# Designing a minibinder against Resolvase: a residue-by-residue walkthrough

The target is Resolvase, and the sequence used here may be only one domain of it. The surface that matters on this page is mostly helical and mixed in character. Aromatic side chains and a methionine offer greasy area, while several lysines and a pair of glutamates surround them with charge. A binder here has to cover the greasy part and answer the charges at the same time.

Target sequence: MKINIKPLSINDAFLGRRFKSNKYKMYEFELWYKLPDLKIPKGIKLELKINVGFSSKGSDLDNICKPFQDVISKKYKFNDNQIYRLVMNKEIVKKGSEFIYFELSEY

Starting binder, 78 residues: QVLVPFEEFSRLMSRLAARDQELFDRLAEQVLRQRDSGDLGTDPDAPVPPDEVRIVQPPGGPDMQFVMSEETYEALQQ

The two are predicted to dock like this:
Amino acid sequence: MKINIKPLSINDAFLGRRFKSNKYKMYEFELWYKLPDLKIPKGIKLELKINVGFSSKGSDLDNICKPFQDVISKKYKFNDNQIYRLVMNKEIVKKGSEFIYFELSEY
Amino acid sequence: QVLVPFEEFSRLMSRLAARDQELFDRLAEQVLRQRDSGDLGTDPDAPVPPDEVRIVQPPGGPDMQFVMSEETYEALQQ
């Protein structure tokens, strides 16, 4: 599933350790609107595959993982501890064409 | 009261963050609470209190929309 969205770095997600930034709040709105409905069975092991399109070569792939996982786990009502395999890939795209592609499957 | 589609609401909230952090925080908190509870409205004509924003997603109807008072909408457009 491909979502046209600017990826959010964990470095931009919080003010200190506790407060969601305005960038995080807007990222949450955008994802919540753009994410499809999925039903995730409780108690199964999950594999999460993520391909990320950045507009900057300097963007760190792993920094986008936590904000993205936080939002999808909340929307789909699964627990992050159900994720037994995580696969991430980075791709460079033109500014304005940033994306997150993801798949959730049984591990 | 005013129906605002997601694309417009998102744009208005992004601009609000730079000029009125208090209003941004109050509206964002309301929207995030409704998302978290899953308590979304289905009737875009149901009355909304003057200081609230409500998320409405009719079954089989249009995409999600945000319902608010005209006063709140005017504040967002500034």
């Amino acid at each position: 599933m491909k979502i046209n969205i600017k990826p959010l770095s964990i470095n931009d997600a919080f003010l200190g350790r506790r407060f969601k930034s305005n960038k995080y709040k807007m990222y949450e709105f955008e994802l919540w609107y753009k994410l499809p409905d999925l039903k995730i069975p409780k108690g199964i092991k999950l594999e999460l595959k993520i391909n990320v399109g950045f507009s900057s070569k300097g963007s760190d792939l792993d920094n986008i993982c936590k904000p993205f996982q936080d939002v999808i786990s909340k929307k789909y009502k699964f627990n992050d501890n159900q994720i037994y395999r995580l696969v991430m890939n980075k791709e460079i795209v033109k500014k304005g064409s940033e994306f997150i592609y993801f798949e959730l499957s049984e591990y | 009261q005013v129906l605002v589609p997601f694309e417009e609401f998102s744009r208005l909230m992004s601009r609000l963050a730079a000029r009125d952090q208090e209003l941004f925080d109050r509206l964002a908190e309301q929207v995030l609470r409704q998302r978290d509870s899953g308590d979304l409205g289905t009737d875009p004509d149901a009355p909304v209190p003057p200081d609230e924003v409500r998320i409405v997603q009719p079954p089989g109807g249009p995409d999600m929309q945000f319902v608010m008072s005209e006063e709140t909408y005017e504040a967002l457009q500034q």

On the target, the helical part of this surface includes Asn22, Lys25, Met26, Glu28, Phe29, Glu30, Trp32, Tyr33 and Lys74. Lys20 and Lys77 sit in loops. On the binder, helix 1 carries positions 6 to 17 and helix 2 carries positions 21 to 36, while positions 57, 63 and 64 lie in a loop.

All structures and binding effects here are computed, taken from a structure prediction model's scoring of the interface, not measured. The starting binder has no reliable predicted placement on the target, so its contacts cannot be read. It is the first incumbent, and each step below changes the incumbent of that moment.

## 1. S14Q

This mutation swaps the small Ser14, in helix 1 of the binder, for a longer polar glutamine. If the binder undergoes S14Q, its complex with the target is predicted to form about as readily as before. The incumbent stays. Neither version is placed reliably, so the contacts offer no explanation. What the step does show is that extra polar length at position 14 is not enough to settle the binder on the surface.

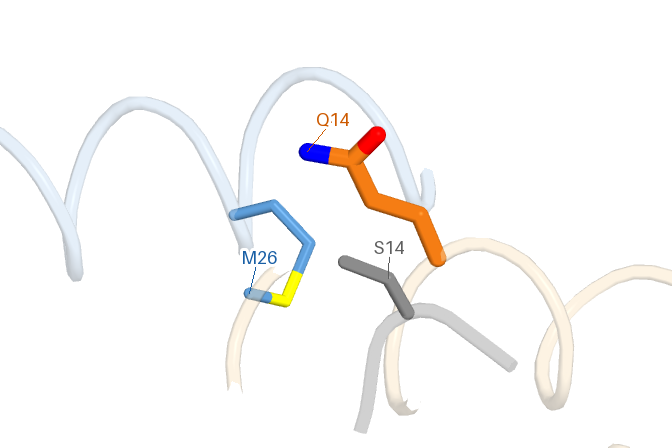
Close-up of S14Q, with the old side chain in gray, the new one in orange and the target's Met26 in blue. Each close-up shows one of several predicted models, with close polar atoms joined by dashes; the text goes by what most predictions agree on, which may be fewer bonds.

## 2. F6W

Phe6, also in helix 1, becomes tryptophan, a larger aromatic. F6W is predicted to render the binder about as potent as the incumbent at binding the target, and the incumbent is kept. The exchange preserves aromatic character and adds size, along with a polar ring nitrogen. With no trustworthy placement before or after, nothing can be said about which target residues either ring meets.

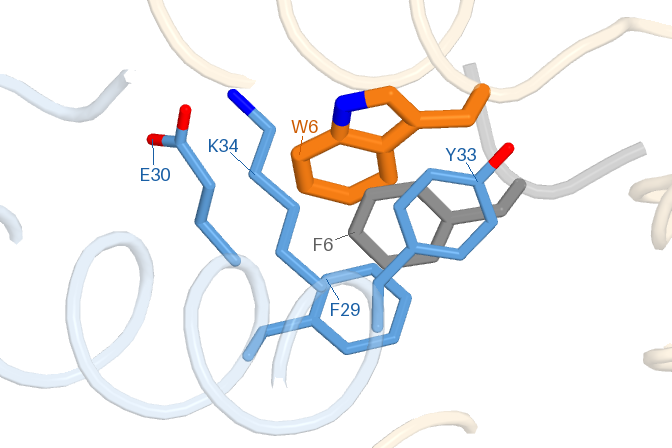
Close-up of F6W, with the target's Phe29, Glu30, Tyr33 and Lys34 drawn.

## 3. F6L, L32A and R35I

Three mutations arrive together. Phe6 becomes leucine in helix 1, while in helix 2 Leu32 shrinks to alanine and Arg35 becomes isoleucine. With all three, the overall complex seems more loosely bound in the prediction, and the incumbent remains in place. Two of the changes trim nonpolar bulk and the third removes a positive charge. The step cannot say which of them does the harm, and the unreliable placement leaves no contacts to consult.

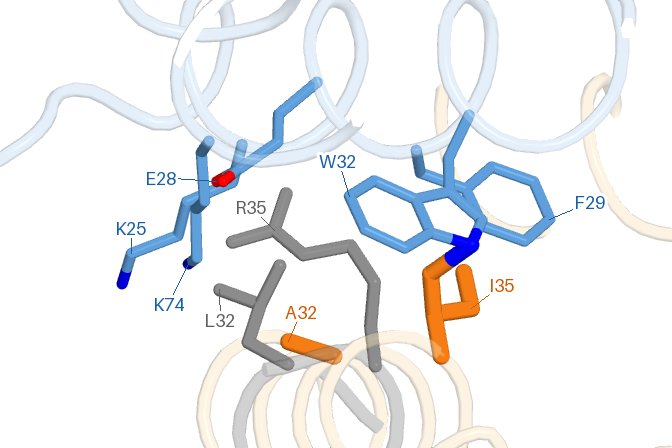
Close-up of R35I and L32A, with the target's Lys25, Glu28, Phe29, Trp32 and Lys74 drawn.

## 4. D25L

Asp25, near the start of helix 2, loses its negative charge and becomes the nonpolar leucine. The way I see it, D25L is a predicted non-event for binding, so the incumbent does not change. On a surface this rich in lysine, an acidic residue is a natural candidate for a charge pair. Here, though, neither version has a dependable placement, and whether Asp25 meets a lysine at all remains open.

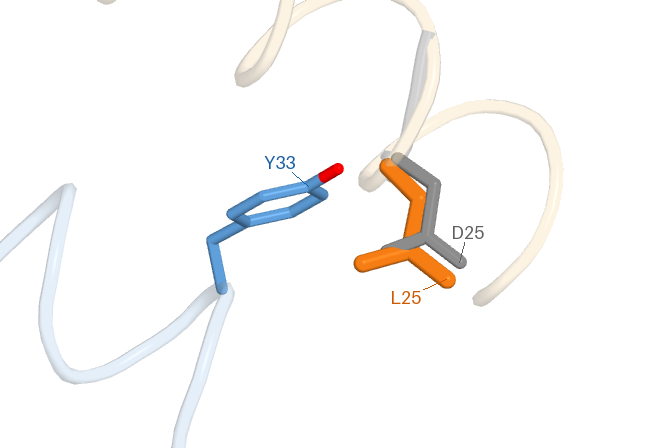
Close-up of D25L, with the old binder laid onto the new pose and the target's Tyr33 drawn.

## 5. F6V, S10R and F24W

This step combines two mutations in helix 1, F6V and S10R, with F24W in helix 2. If the binder undergoes all three, its complex with the target is predicted to form less readily. The incumbent carries on unchanged. The set shortens one aromatic to valine, introduces a positive charge and enlarges another aromatic. Any of these could be responsible, and without a reliable placement the loss cannot be assigned to one of them.

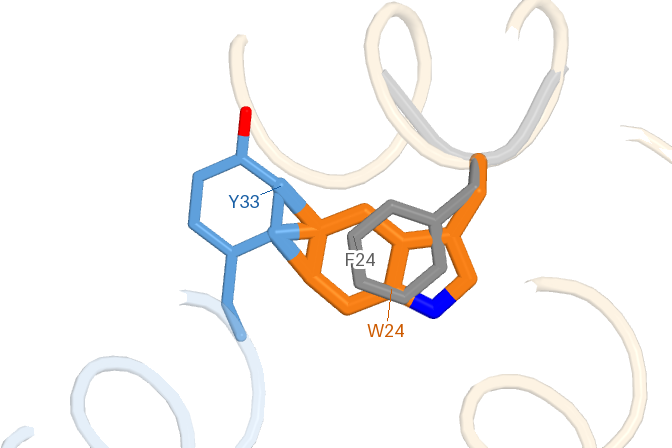
Close-up of F24W, with the old binder laid onto the new pose and the target's Tyr33 drawn.

## 6. S14D

Position 14 is tried again, this time with a negatively charged aspartate in place of serine. S14D is predicted to leave the binder roughly equal to the incumbent in potency, and serine stays. Along with the earlier glutamine, this makes two polar replacements at position 14 with no clear effect. Both are judged on a binder without a dependable placement, so they say little about what the position would prefer in a settled complex.

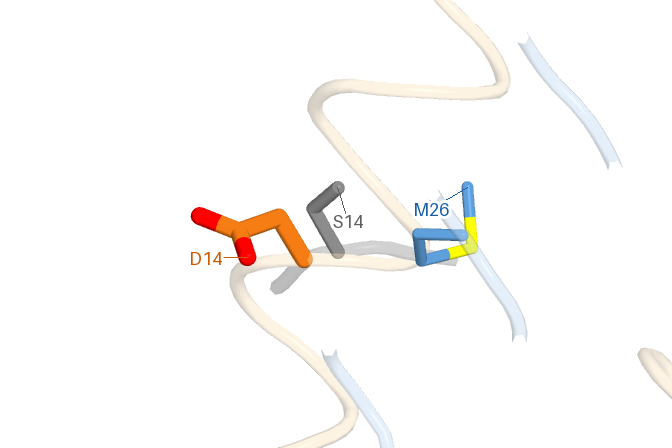
Close-up of S14D, with the target's Met26 drawn.

## 7. D25S

Asp25 is now replaced by serine, which is small and polar but uncharged. With D25S, the overall complex seems about as tightly bound in the prediction, and the incumbent keeps its aspartate. Leucine and serine are very different side chains, yet neither moves the result while the placement is unreliable. The contacts give no reason for this.

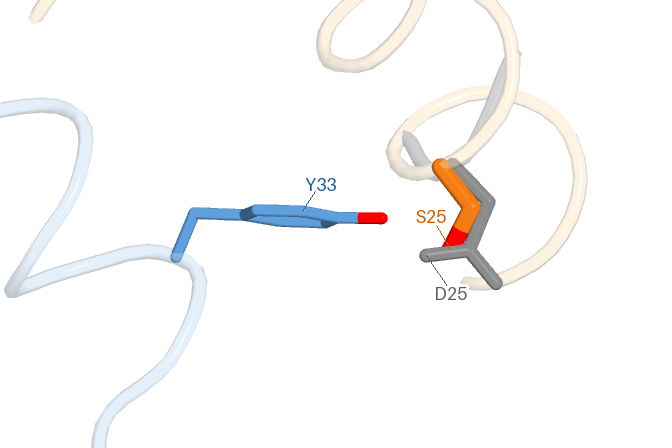
Close-up of D25S, with the old binder laid onto the new pose and the target's Tyr33 drawn.

## 8. V31F

Val31, in the middle of helix 2, becomes the much bulkier phenylalanine. The way I see it, V31F is a predicted loss for binding, and valine is retained. Both side chains are nonpolar, so the main difference is size and aromaticity. The extra bulk may be poorly accommodated, but no reliable contacts exist to test that idea.

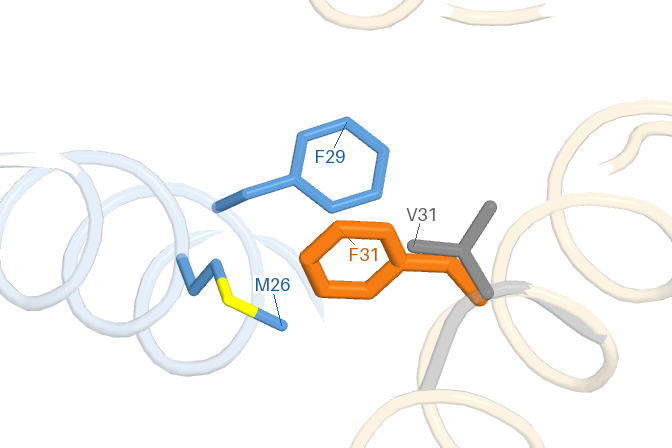
Close-up of V31F, with the old binder laid onto the new pose and the target's Met26 and Phe29 drawn.

## 9. A28Y

Ala28, in helix 2, becomes tyrosine, trading a methyl group for a large aromatic ring with a hydroxyl. If the binder undergoes A28Y, its complex with the target is predicted to form far more readily, and this version becomes the new incumbent. The binder now has a readable placement. Tyr28 lies against the target's Lys25 and hydrogen-bonds to its Glu28. A likely reason is that tyrosine supplies both contact area and polarity, where alanine has little of either to offer.

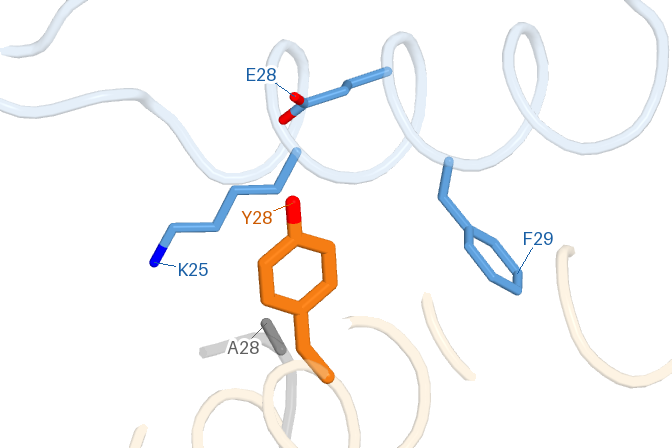
Close-up of A28Y, with the target's Lys25, Glu28 and Phe29 drawn.

## 10. Y28F

The new Tyr28 is changed to phenylalanine, which keeps the ring and drops the hydroxyl. Y28F is predicted to render the binder about as potent as the incumbent, so tyrosine stays. The hydrogen bond to the target's Glu28 disappears, but Phe28 still covers Lys25 and now also touches Met26 and Phe29. Elsewhere, the binder's Glu7 gains a salt bridge with the target's Lys34, while its Phe24 no longer rests on Lys25. The added nonpolar contact probably offsets the lost hydrogen bond.

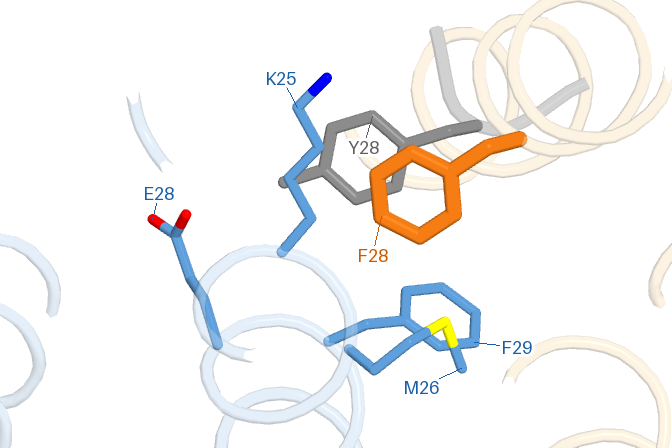
Close-up of Y28F, with the target's Lys25, Met26, Glu28 and Phe29 drawn.

## 11. R35L

Arg35, near the end of helix 2, becomes leucine. With R35L, the overall complex seems much more tightly bound in the prediction, and the mutation is carried forward in a new incumbent. Arg35 touches the target's Trp32 and hydrogen-bonds to that residue's backbone, but it also sits close to Lys75, another positive charge. Leu35 gives up the hydrogen bond and keeps the contact with Trp32. Relief from the like charge is a plausible reason for the gain. Other binder residues also pick up contacts: Tyr28 hydrogen-bonds to Lys20, Leu32 meets Glu28, and the backbone of Asp36 hydrogen-bonds to Lys77.

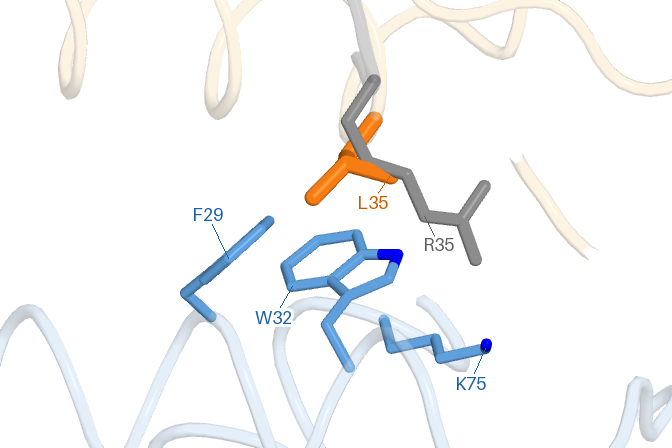
Close-up of R35L, with the target's Phe29, Trp32 and Lys75 drawn.

## 12. D25W

Asp25 is tested once more, now as tryptophan, which is large, aromatic and uncharged. The way I see it, D25W is a large predicted loss for binding, and the incumbent keeps its aspartate. In the incumbent, Asp25 forms a salt bridge with the target's Lys25. With tryptophan, the binder no longer has a reliable placement. Losing the charge pair probably contributes, though the added bulk may matter too. The earlier leucine and serine were neutral in effect only when there was no settled complex to disturb.

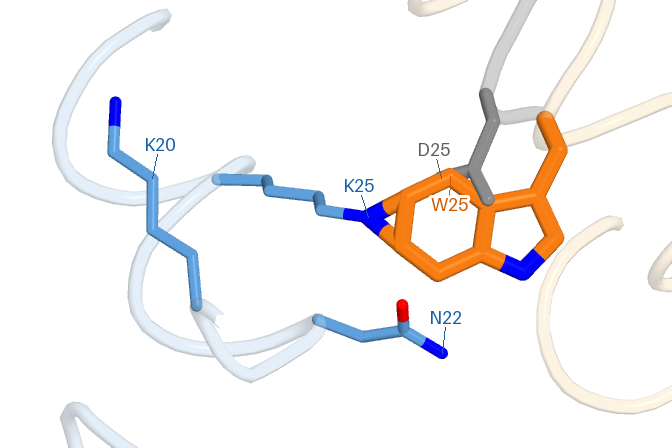
Close-up of D25W, with the target's Lys20, Asn22 and Lys25 drawn.

## 13. Q57K

Gln57, in the binder's loop, becomes a positively charged lysine. If the binder undergoes Q57K, its complex with the target is predicted to form about as readily, and glutamine remains. Neither side chain makes a steady contact with the target, which fits the lack of effect.

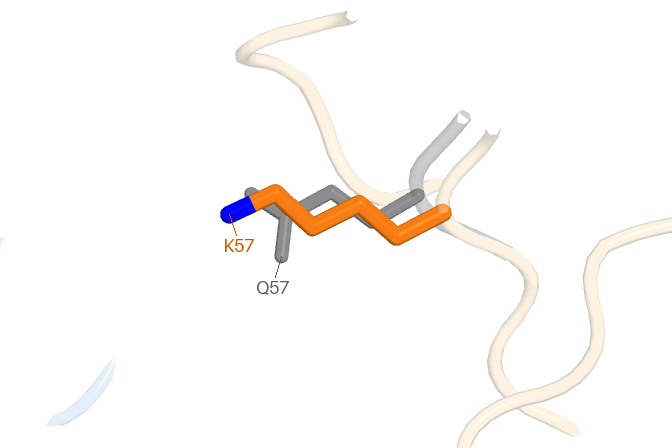
Close-up of Q57K, with no target residue close enough to be drawn.

## 14. S14A, L32I and M64Y

Three mutations come together: S14A in helix 1, L32I in helix 2 and M64Y in the loop. The combination is predicted to render the binder more potent than the incumbent, and all three are carried forward. Position 14 only grazes the target's Met26 before and after. Leu32 rests on Glu28, and Ile32 reaches Phe29 as well. Met64 and Tyr64 both lie against Tyr33. Elsewhere, Tyr28 adds contact with Glu28, and Asp36 adds contact with Lys74. The broader nonpolar contact at position 32 may help, but the gain belongs to the set and cannot be divided among its members.

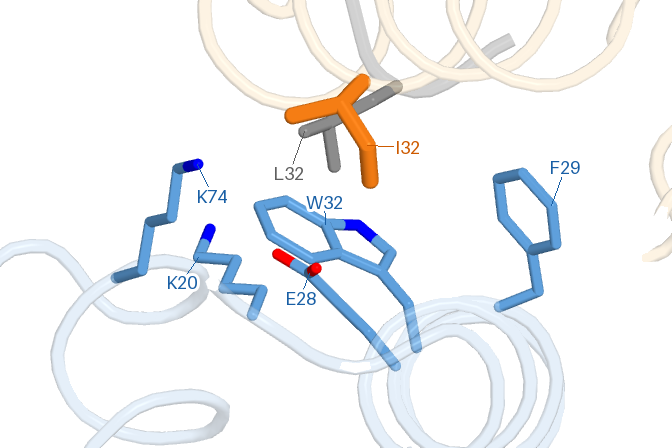
Close-up of L32I, with the target's Lys20, Glu28, Phe29, Trp32 and Lys74 drawn.

## 15. F6I, D25S and I32M

Phe6 becomes isoleucine, Asp25 becomes serine, and Ile32 becomes methionine. With all three, the overall complex seems more loosely bound in the prediction, so none is kept. Ile6 still meets the target's Phe29 and Tyr33 but loses Glu30. Ser25 merely grazes Lys25, where Asp25 makes a salt bridge. Met32 keeps Glu28 and Phe29 and adds Trp32. Tyr28 loses its hydrogen bond to Lys20 and its contact with Glu28, and Met13 leaves Phe29. Some new contacts with Phe29 and Trp32 appear, from Phe9, Leu35 and Asp36, without rescuing the result. The missing charge pair is a reasonable suspect, but the step does not isolate it.

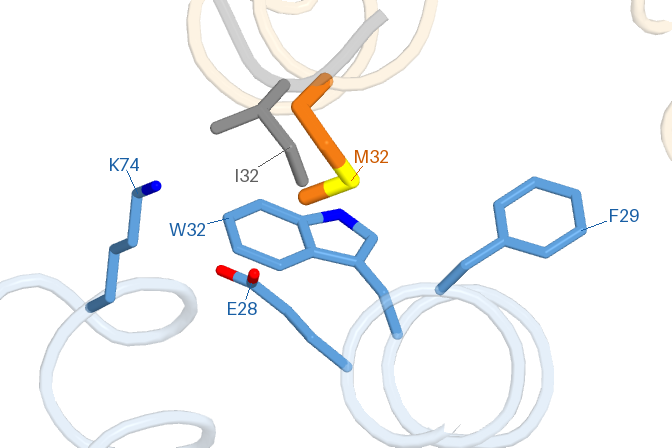
Close-up of I32M, with the target's Glu28, Phe29, Trp32 and Lys74 drawn.

## 16. D63S

Asp63, in the loop, becomes serine. The way I see it, D63S is a predicted non-event for binding, and aspartate stays. Asp63 hydrogen-bonds to the target's Tyr33. Ser63 keeps that hydrogen bond and also rests against the ring. The polar partnership seems to survive without the negative charge, which fits the unchanged outcome.

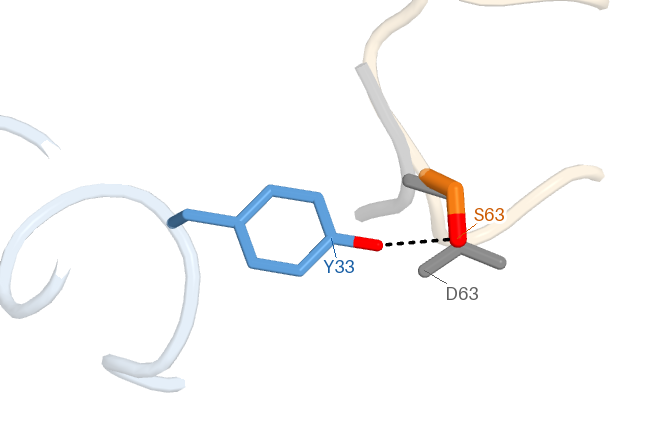
Close-up of D63S, with the target's Tyr33 drawn.

## The best design

The overall best is the incumbent from step 14, which carries S14A, A28Y, L32I, R35L and M64Y. It is predicted to bind far better than the starting binder, and its computed interface is a confident one.

Final binder: QVLVPFEEFSRLMARLAARDQELFDRLYEQVIRQLDSGDLGTDPDAPVPPDEVRIVQPPGGPDYQFVMSEETYEALQQ

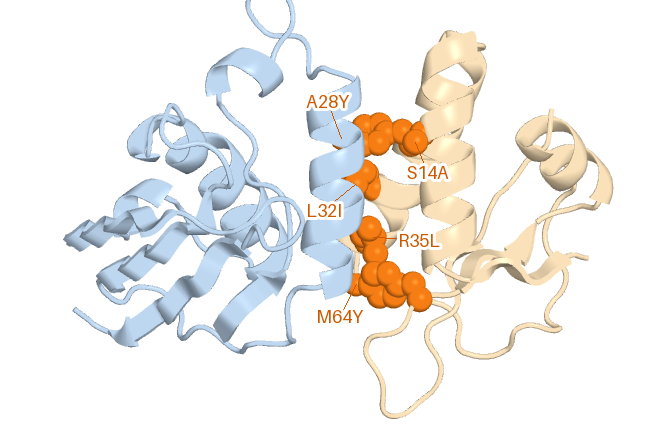
The whole final complex, with the target in pale blue, the binder in pale orange and the side chains that differ from the start as orange spheres.

## What this target wants from a binder

The predictions favor a binder whose helix 2 carries most of the interface. Position 28 wants a large aromatic: tyrosine replaces alanine with a large gain, and phenylalanine does about as well. Position 35 favors leucine against the target's Trp32, and an arginine near Lys75 is best avoided. Isoleucine at 35 was tried only within a losing set, before any reliable placement, so it remains unsettled.

Position 25 favors aspartate, paired with the target's Lys25. Tryptophan there is the clearest thing to avoid. Serine is doubtful, since in the settled complex it was tested only alongside other changes. Asp36 answers Lys74 and Lys77, but it was never varied. Position 32 suits a nonpolar side chain over Glu28 and Phe29, with isoleucine present in the best design, though its own share of the gain is unknown. Position 31 favors valine over phenylalanine.

From helix 1, Phe6 covers Phe29, Glu30 and Tyr33. Smaller nonpolar replacements appear only in losing combinations, which hints at a preference for an aromatic without proving it. In the loop, a polar residue at 63 and a tyrosine at 64 both meet Tyr33; serine serves about as well as aspartate at 63, while the benefit of Tyr64 is not isolated. Position 57 makes no steady contact, and changing it to lysine brings no predicted gain.